Researcher: The target is a CoA-binding domain-containing protein from Actinomycetes, possibly just one domain of it, and the design is an 84-residue minibinder.

Target: MASTDDVVEQILTTYDTITVVGASANPGKAANQVPAYMQEAGWRIVPVNPGADEIVGERVYRTLAEVPQQVGLVDVFRPSADAAEIARQAVAAHATALWLQLGIVSDEAREIAENAGLLYVEDRCLIIEQRRTGITK

Starting design: RSRREREEQERINREQAKRVEPTIDEVVATEDPRERRRKLKRLIEQLFAEGAPPDLQRDVMRLFLKKGGSMDLMMSVYLEPLNQ

Structure prediction before any mutation:
């Protein structure tokens, strides 16, 4: 069975775009700062948020279903209680990886994602893992 | 890294994170936001100065959150030395 570090490295290598559910337009929020850092490291950011029009210079979509590009990696900045529903939405959108940020955990989201064949990471910060691996785009 | 080396490093990281737990408790208990940020900044700067690997940095952040610390505060402080 692959370790969490192995799955992290696979995700960072495989995906050039990060679709961020729960992205924030507020630069004082982690949900803004982490996507901004990854963008500087070369990733394209596709923000998903119910209210904002622009985040990190990118157009914001209301839902995953509305994202016109192939949704590969879904990154989640939402409470753990929301994670299972977001996992279902990611599966329905044909995502291939689901990442819950540091502090966000859900056994149910893991089961949904892994049973559908998604790569799955939880309780990890994209910035820390990018720095650990050195992977850039 | 071999599996054995990875497990040893994880154990070391957990022990090092426990060593800073009293400092984390102090930061979380500090009511004044400016002082809380200053104390957290000092902790993070010390980790960088000691050469803490990213795995240890993650364990410290995880413990901070578990104690009720703010992710927004932590990320702001964490990124500050990286932008200098």
């Amino acid at each position: 069975m692959a370790s969490t570090d192995d799955v992290v490295e696979q995700i960072l290598t495989t995906y050039d775009t990060i679709t961020v559910v729960g992205a924030s337009a507020n630069p004082g929020k982690a949900a803004n700062q982490v996507p901004a850092y990854m963008q500087e490291a070369g990733w394209r950011i596709v923000p998903v948020n119910p209210g904002a029009d622009e985040i990190v210079g990118e157009r914001v979509y209301r839902t995953l279903a509305e994202v016109p590009q192939q949704v590969g990696l879904v990154d989640v900045f939402r409470p753990s209680a929301d994670a299972a529903e977001i996992a279902r939405q990611a599966v329905a959108a044909h995502a291939t990886a689901l990442w819950l940020q540091l502090g966000i955990v859900s056994d149910e989201a893991r089961e949904i994602a892994e049973n559908a064949g998604l790569l799955y990471v939880e309780d990890r910060c994209l910035i820390i893992e990018q720095r650990r691996t050195g992977i850039t785009k | 890294r071999s599996r054995r080396e990875r497990e040893e490093q994880e154990r070391i990281n957990r022990e090092q994170a426990k060593r800073v737990e009293p400092t984390i408790d102090e930061v979380v208990a500090t009511e004044d936001p400016r002082e809380r940020r200053r104390k957290l900044k000092r902790l993070i700067e010390q980790l960088f100065a000691e050469g803490a690997p990213p795995d240890l940095q993650r364990d410290v952040m995880r413990l901070f959150l578990k104690k009720g610390g703010s992710m927004d505060l932590m990320m702001s402080v964490y990124l500050e030395p990286l932008n200098q």

How does the binder sit?

Modeller: Mainly on its third and fourth helices. Binder Met61, Leu65 and Met71 gather around target Leu102, while binder Met75, Tyr78 and Leu79 cover a helical surface that includes target Val34, Ile127 and Ile128. Around them, binder Asp55, Arg58, Arg62 and Asp72 pair with target Arg132, Glu129, Asp123 and Lys29, respectively. All structures and outcomes here are computed, so experiments could show something different.

Researcher: Against that working design, is M71K/Y78H/L79N better, worse or a tie?

Modeller: Far worse, by prediction. In helix 4, Met71 rests on target Leu102, Tyr78 lies against target Ile128 and Arg131 and hydrogen-bonds to the latter, and Leu79 meets target Gln33 and Ile127. The mutant has no reliable pose. Putting charged or polar groups on this largely greasy surface is a plausible cause, though the mutations can't be separated.

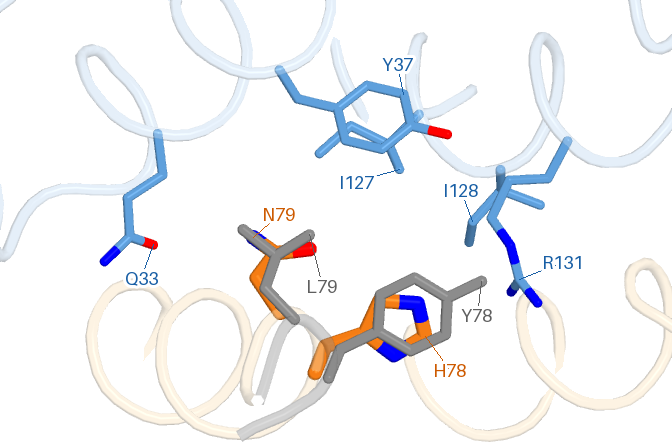
L79N and Y78H laid onto the earlier pose near target Gln33, Ile127, Ile128 and Arg131, with old side chains gray, new ones orange and target residues blue. Here and below, any dashes link polar atoms that lie close in one sampled model; the text counts only contacts that most of the models share.

Researcher: Is D55N/Y78H worth making?

Modeller: Probably not; binding is predicted to fall sharply. Asparagine removes the charge behind Asp55's salt bridge to target Arg132, although it should also ease repulsion from target Asp5. Histidine is shorter and less hydrophobic than Tyr78, so it may cover target Ile128 poorly. The model can't place this mutant with confidence.

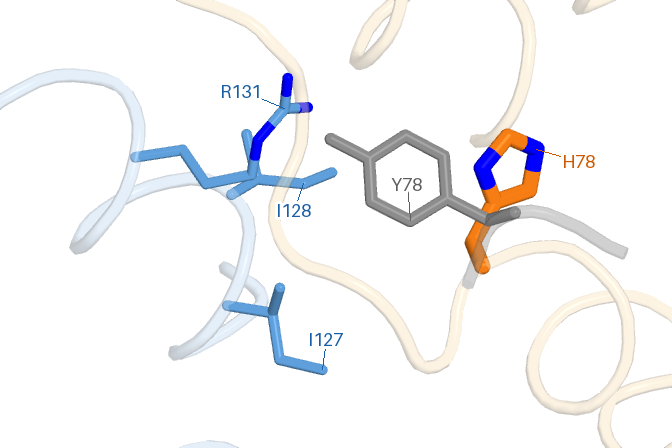
Y78H overlaid on the earlier pose, beside target Ile127, Ile128 and Arg131.

Researcher: Does P54M/Y78A send binding up or down, or leave it flat?

Modeller: Far down, in the prediction. Pro54, in helix 3, sits against target Arg132, and methionine replaces its rigid ring with a flexible chain. Alanine removes both the ring and the hydroxyl of Tyr78. No dependable pose emerges, and the recurring loss of Tyr78 makes it a suspect.

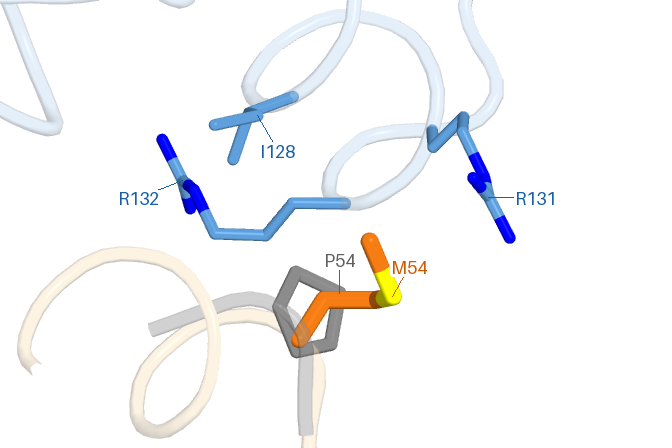
The P54M site with target Ile128, Arg131 and Arg132.

Researcher: How would you rate R6H/L65S/L82P?

Modeller: Much worse, as modelled. Arg6, in helix 1, only grazes the target around Ser3, whereas Leu65 leans on target Leu102 and Leu82 on target Arg131. None of the replacements holds a lasting contact. Binder Gln57 also loses its hydrogen bond to target Arg131, and binder Met75 leaves target Val34. Serine is probably too small and polar to stand in for leucine, and proline may distort helix 4.

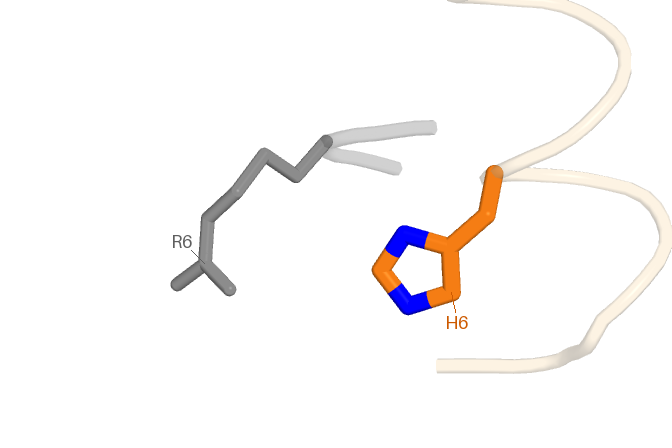
R6H, with the old binder laid onto the new pose and no target residue near enough to draw.

Researcher: Would D55Y/M75Y pay off?

Modeller: Unlikely; a large drop in binding is expected. Tyr55 gives up the salt bridge to target Arg132 and finds no stable partner. Met75 fits against target Ala30, Gln33 and Val34; Tyr75 keeps Ala30 and Val34 but trades Gln33 for Cys125. Binder Gln57 and Tyr78 both lose their hydrogen bonds to target Arg131, perhaps because the bulky ring nudges the helices out of place.

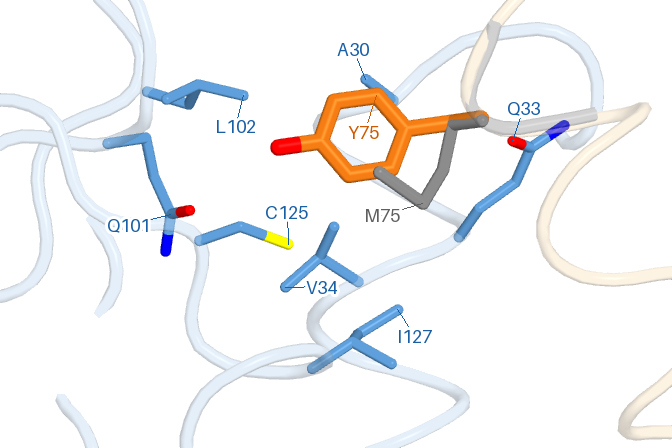
M75Y among target Ala30, Gln33, Val34 and Cys125.

Researcher: Which way does F48W/S76Y move binding?

Modeller: Down, the model says. Phe48 in helix 2 just brushes target Arg131, and the larger tryptophan settles against it. Ser76 in helix 4 skims target Gln33, while Tyr76 makes a backbone hydrogen bond to it. Those look like gains, so the contacts don't explain the loss.

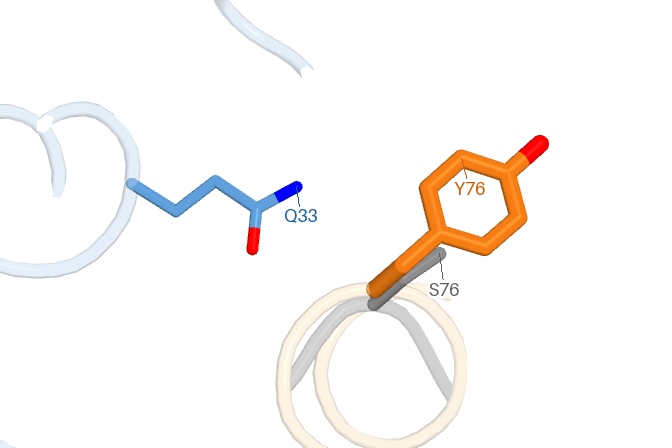
S76Y next to target Gln33.

Researcher: Better, worse or level for R62F/Y78E?

Modeller: Predicted to be far worse. Arg62, in helix 3, holds target Asp123 through a salt bridge and a hydrogen bond to that loop's backbone. Phenylalanine can do neither, even if it avoids the like charge of target Arg124. Glu78 could in principle pair with target Arg131, but it puts a charge where a ring covered target Ile128. The mutant's placement is unresolved.

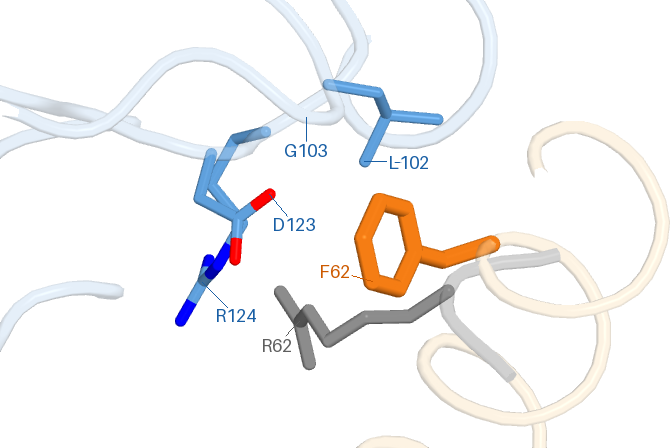
R62F facing target Leu102, Gly103, Asp123 and Arg124.

Researcher: I'm thinking about Q57L/L79A. Worth it?

Modeller: Probably not; predicted binding falls steeply. Leu57 can't make Gln57's hydrogen bond to target Arg131 and has no consistent contact. Ala79 only grazes target Tyr37, Ile127 and Arg131, where leucine sat firmly on Gln33 and Ile127. Binder Tyr78 swaps its hydrogen bond to Arg131 for a backbone one, and binder Arg62 stops packing against target Asp123, suggesting a wider loosening.

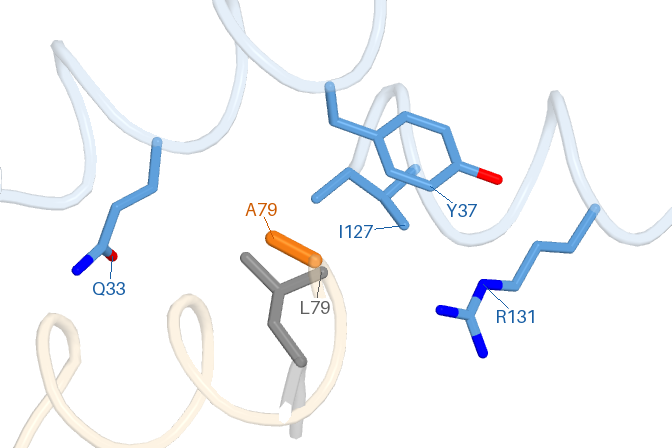
L79A with target Gln33, Tyr37, Ile127 and Arg131.

Researcher: Up, down or flat for P54M/R58N/M61Q?

Modeller: Sharply down, as computed. All are in helix 3. Besides Pro54's contact with target Arg132, this puts at risk Arg58's salt bridge to target Glu129 and its packing along target Arg124 and Ile128. Met61 spans target Leu102 and Ile128, an oily spot that probably suits glutamine's amide poorly. With no trustworthy pose, the damage can't be apportioned.

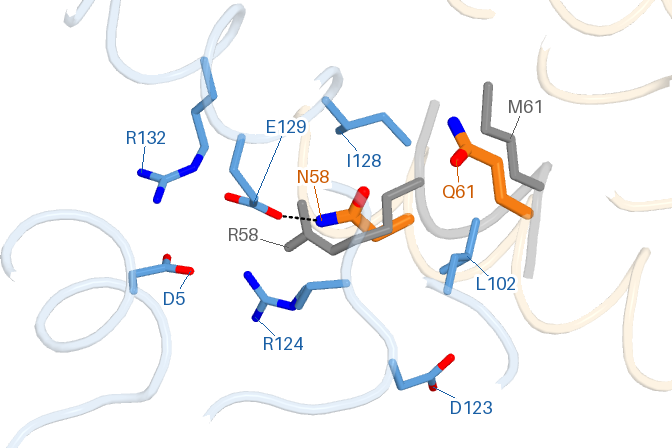
R58N and M61Q near target Leu102, Arg124, Ile128, Glu129 and Arg132.

Researcher: Where does Y78F/L79W rank?

Modeller: Far below the working design, by prediction. Both positions stay hydrophobic, yet the model finds no convincing pose. Phenylalanine lacks the hydroxyl Tyr78 can offer target Arg131, and tryptophan may be too bulky for Leu79's place by target Gln33 and Ile127. Either could be responsible, but greasiness alone seems insufficient.

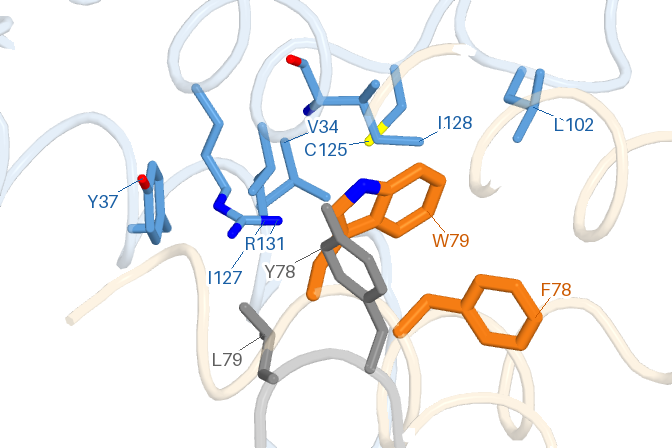
L79W and Y78F laid onto the earlier pose, with target Val34, Tyr37, Ile127, Ile128 and Arg131.

Researcher: Is there a case for Q9R/N83R?

Modeller: Probably, yes; a gain in binding is predicted. Neither Gln9 in helix 1 nor Asn83 at the end of helix 4 has a regular partner on the target. Arg9 reaches target Asp5 and forms a salt bridge, while Arg83 stays free. The new charge pair is the likeliest explanation, though it isn't tested alone. Both mutations enter the working design.

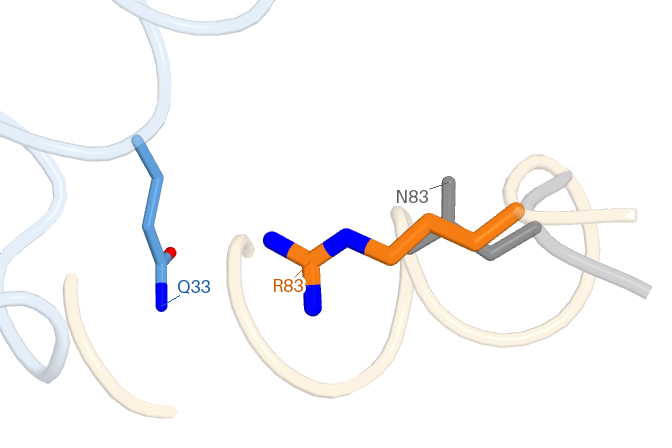
N83R and target Gln33.

Researcher: On that background, what does F48W/S76L do to binding?

Modeller: Lowers it, in the model. Trp48 again lies against target Arg131, which phenylalanine hardly reaches. Leu76 keeps the backbone hydrogen bond that Ser76 now makes to target Gln33, and adds packing there. But binder Gln57 loses its bond to Arg131, and binder Tyr78 shifts from target Ile128 onto Arg131. Tryptophan may crowd this corner, though position 76 changes in both mutants that carry it.

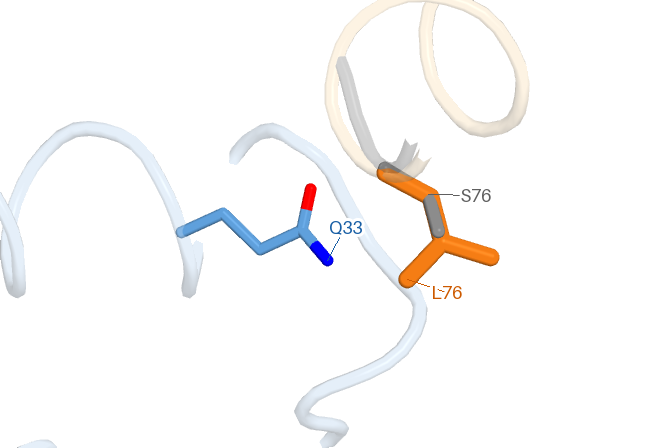
S76L alongside target Gln33.

Researcher: Is M75I/L79N/L82V better, worse or tied?

Modeller: Much worse, as predicted, and the pose moves. Ile75 abandons methionine's site on target Ala30, Gln33 and Val34 for Tyr37 and Ile127. Asn79 trades target Gln33 and Ile127 for Tyr37, and Val82 falls away from target Arg131. Binder Met61 and Met71 leave target Leu102, and binder Gln57 loses its hydrogen bond. Salt bridges form from binder Asp55 to target Arg132 and binder Arg58 to target Asp5, but apparently can't replace the original fit.

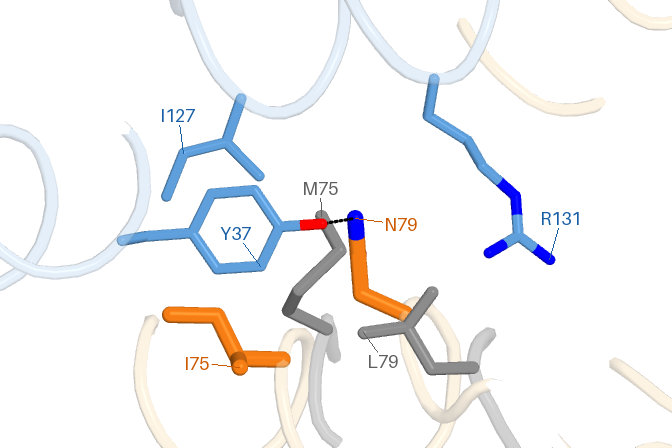
M75I and L79N near target Tyr37, Ile127 and Arg131, with the old binder laid onto the new pose.

Researcher: Should we take D72A/L79A?

Modeller: Probably not; the predicted loss is large. Asp72, in helix 4, pairs with target Lys29 and hydrogen-bonds to the backbone of target Ala30, and alanine's side chain can do neither. Shortening Leu79 should also uncover target Ile127. The pose becomes uncertain, possibly because the helix loses its grip in both places.

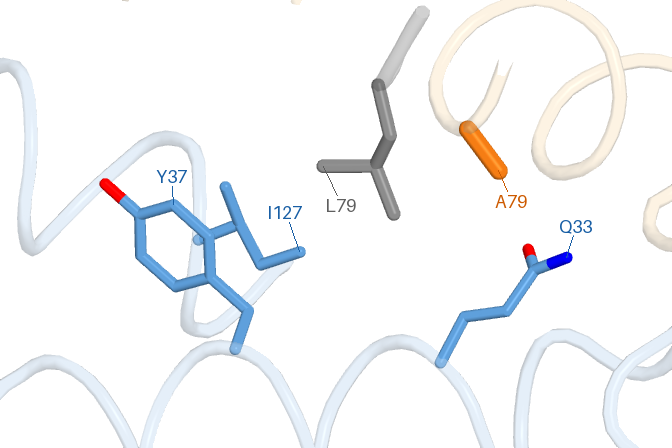
L79A overlaid on the earlier pose, near target Gln33, Tyr37 and Ile127.

Researcher: Does binding rise, fall or hold with M61F/F64Y/P81V?

Modeller: It rises, by prediction. Met61 touches target Leu102 and Ile128, whereas Phe61 concentrates on Ile128, and binder Met71 picks up target Ala30. Positions 64 and 81 make no sustained target contact before or after. A flat ring may suit the isoleucine, or the other mutations may help the binder's own fold; credit can't be assigned. All are carried forward.

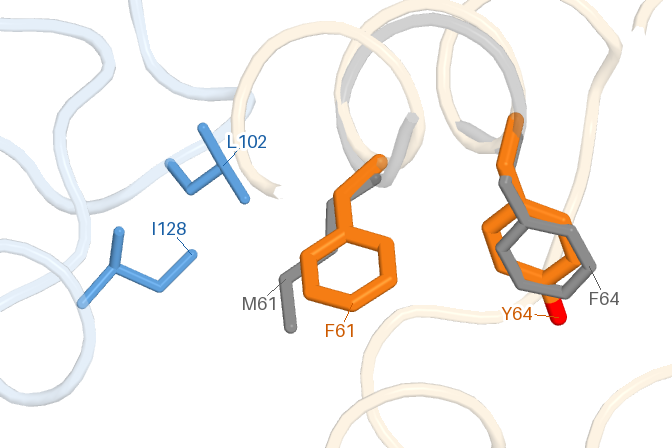
M61F and F64Y with target Leu102 and Ile128.

Researcher: What's the verdict on D55N/M74Q/L82E?

Modeller: Worse, as modelled. Asp55 by now only brushes target Arg132, and Asn55 drifts out of contact. Gln74 in helix 4 grazes target Leu102, as methionine does. Glu82 turns leucine's packing on target Arg131 into a salt bridge. Binder Met71 gains target Phe77 and Ile104, and binder Leu79 gains target Tyr37. These contacts don't clearly explain the decline, although an exposed salt bridge may be worth less than the packing it replaces.

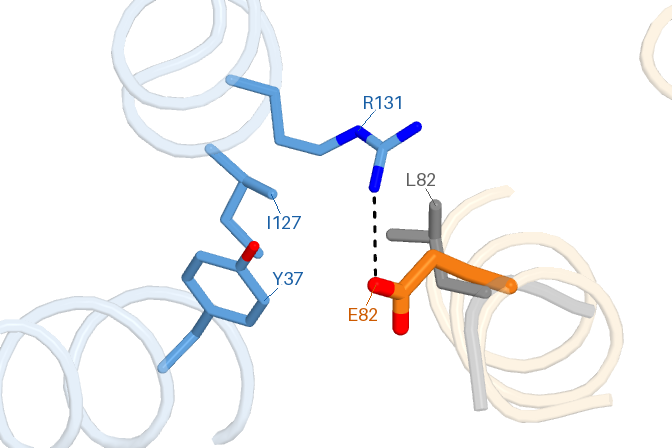
L82E with target Tyr37, Ile127 and Arg131.

Researcher: Which design comes out best overall?

Modeller: The one carrying Q9R/M61F/F64Y/P81V/N83R. It is predicted to bind better than the start, with a confidently modelled interface. In that model binder Arg6 rests on target Ser3, but the Arg9 salt bridge isn't seen, so its role remains uncertain.

Final design: RSRREREERERINREQAKRVEPTIDEVVATEDPRERRRKLKRLIEQLFAEGAPPDLQRDVFRLYLKKGGSMDLMMSVYLEVLRQ

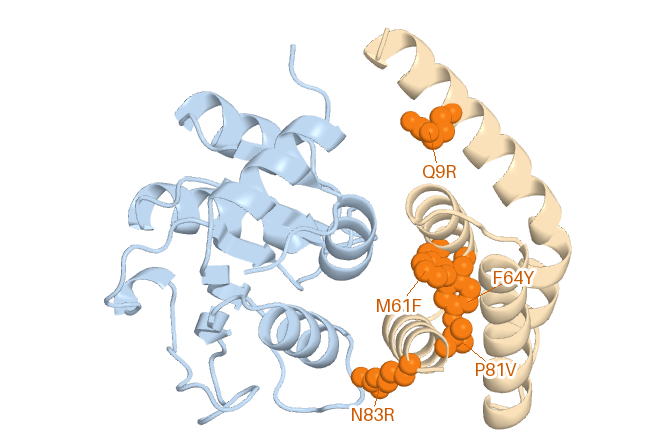
The whole final complex, with the target pale blue, the binder pale orange and side chains that differ from the start as orange spheres.

Researcher: So what does this target want from a binder?

Modeller: The predictions favor a well-fitted hydrophobic center on helices 3 and 4: binder Phe61 and Tyr78 on target Ile128, Leu65 on target Leu102, Met71 and Met75 by target Ala30, Leu79 on target Ile127, and Leu82 along target Arg131. Around it they favor matched polar partners: binder Arg58 with target Glu129, Arg62 with target Asp123, Asp72 by target Lys29 and the Ala30 backbone, and hydrogen bonds from binder Gln57 and Tyr78 to target Arg131.

They disfavor shrinking the central side chains, making them polar, or adding bulk at binder positions 48, 75, 76 and 79. Every mutant that replaces Tyr78, Leu79 or Met75 is predicted to be far worse, though always with other mutations present. The predicted gains keep those residues, changing peripheral positions and keeping position 61 hydrophobic.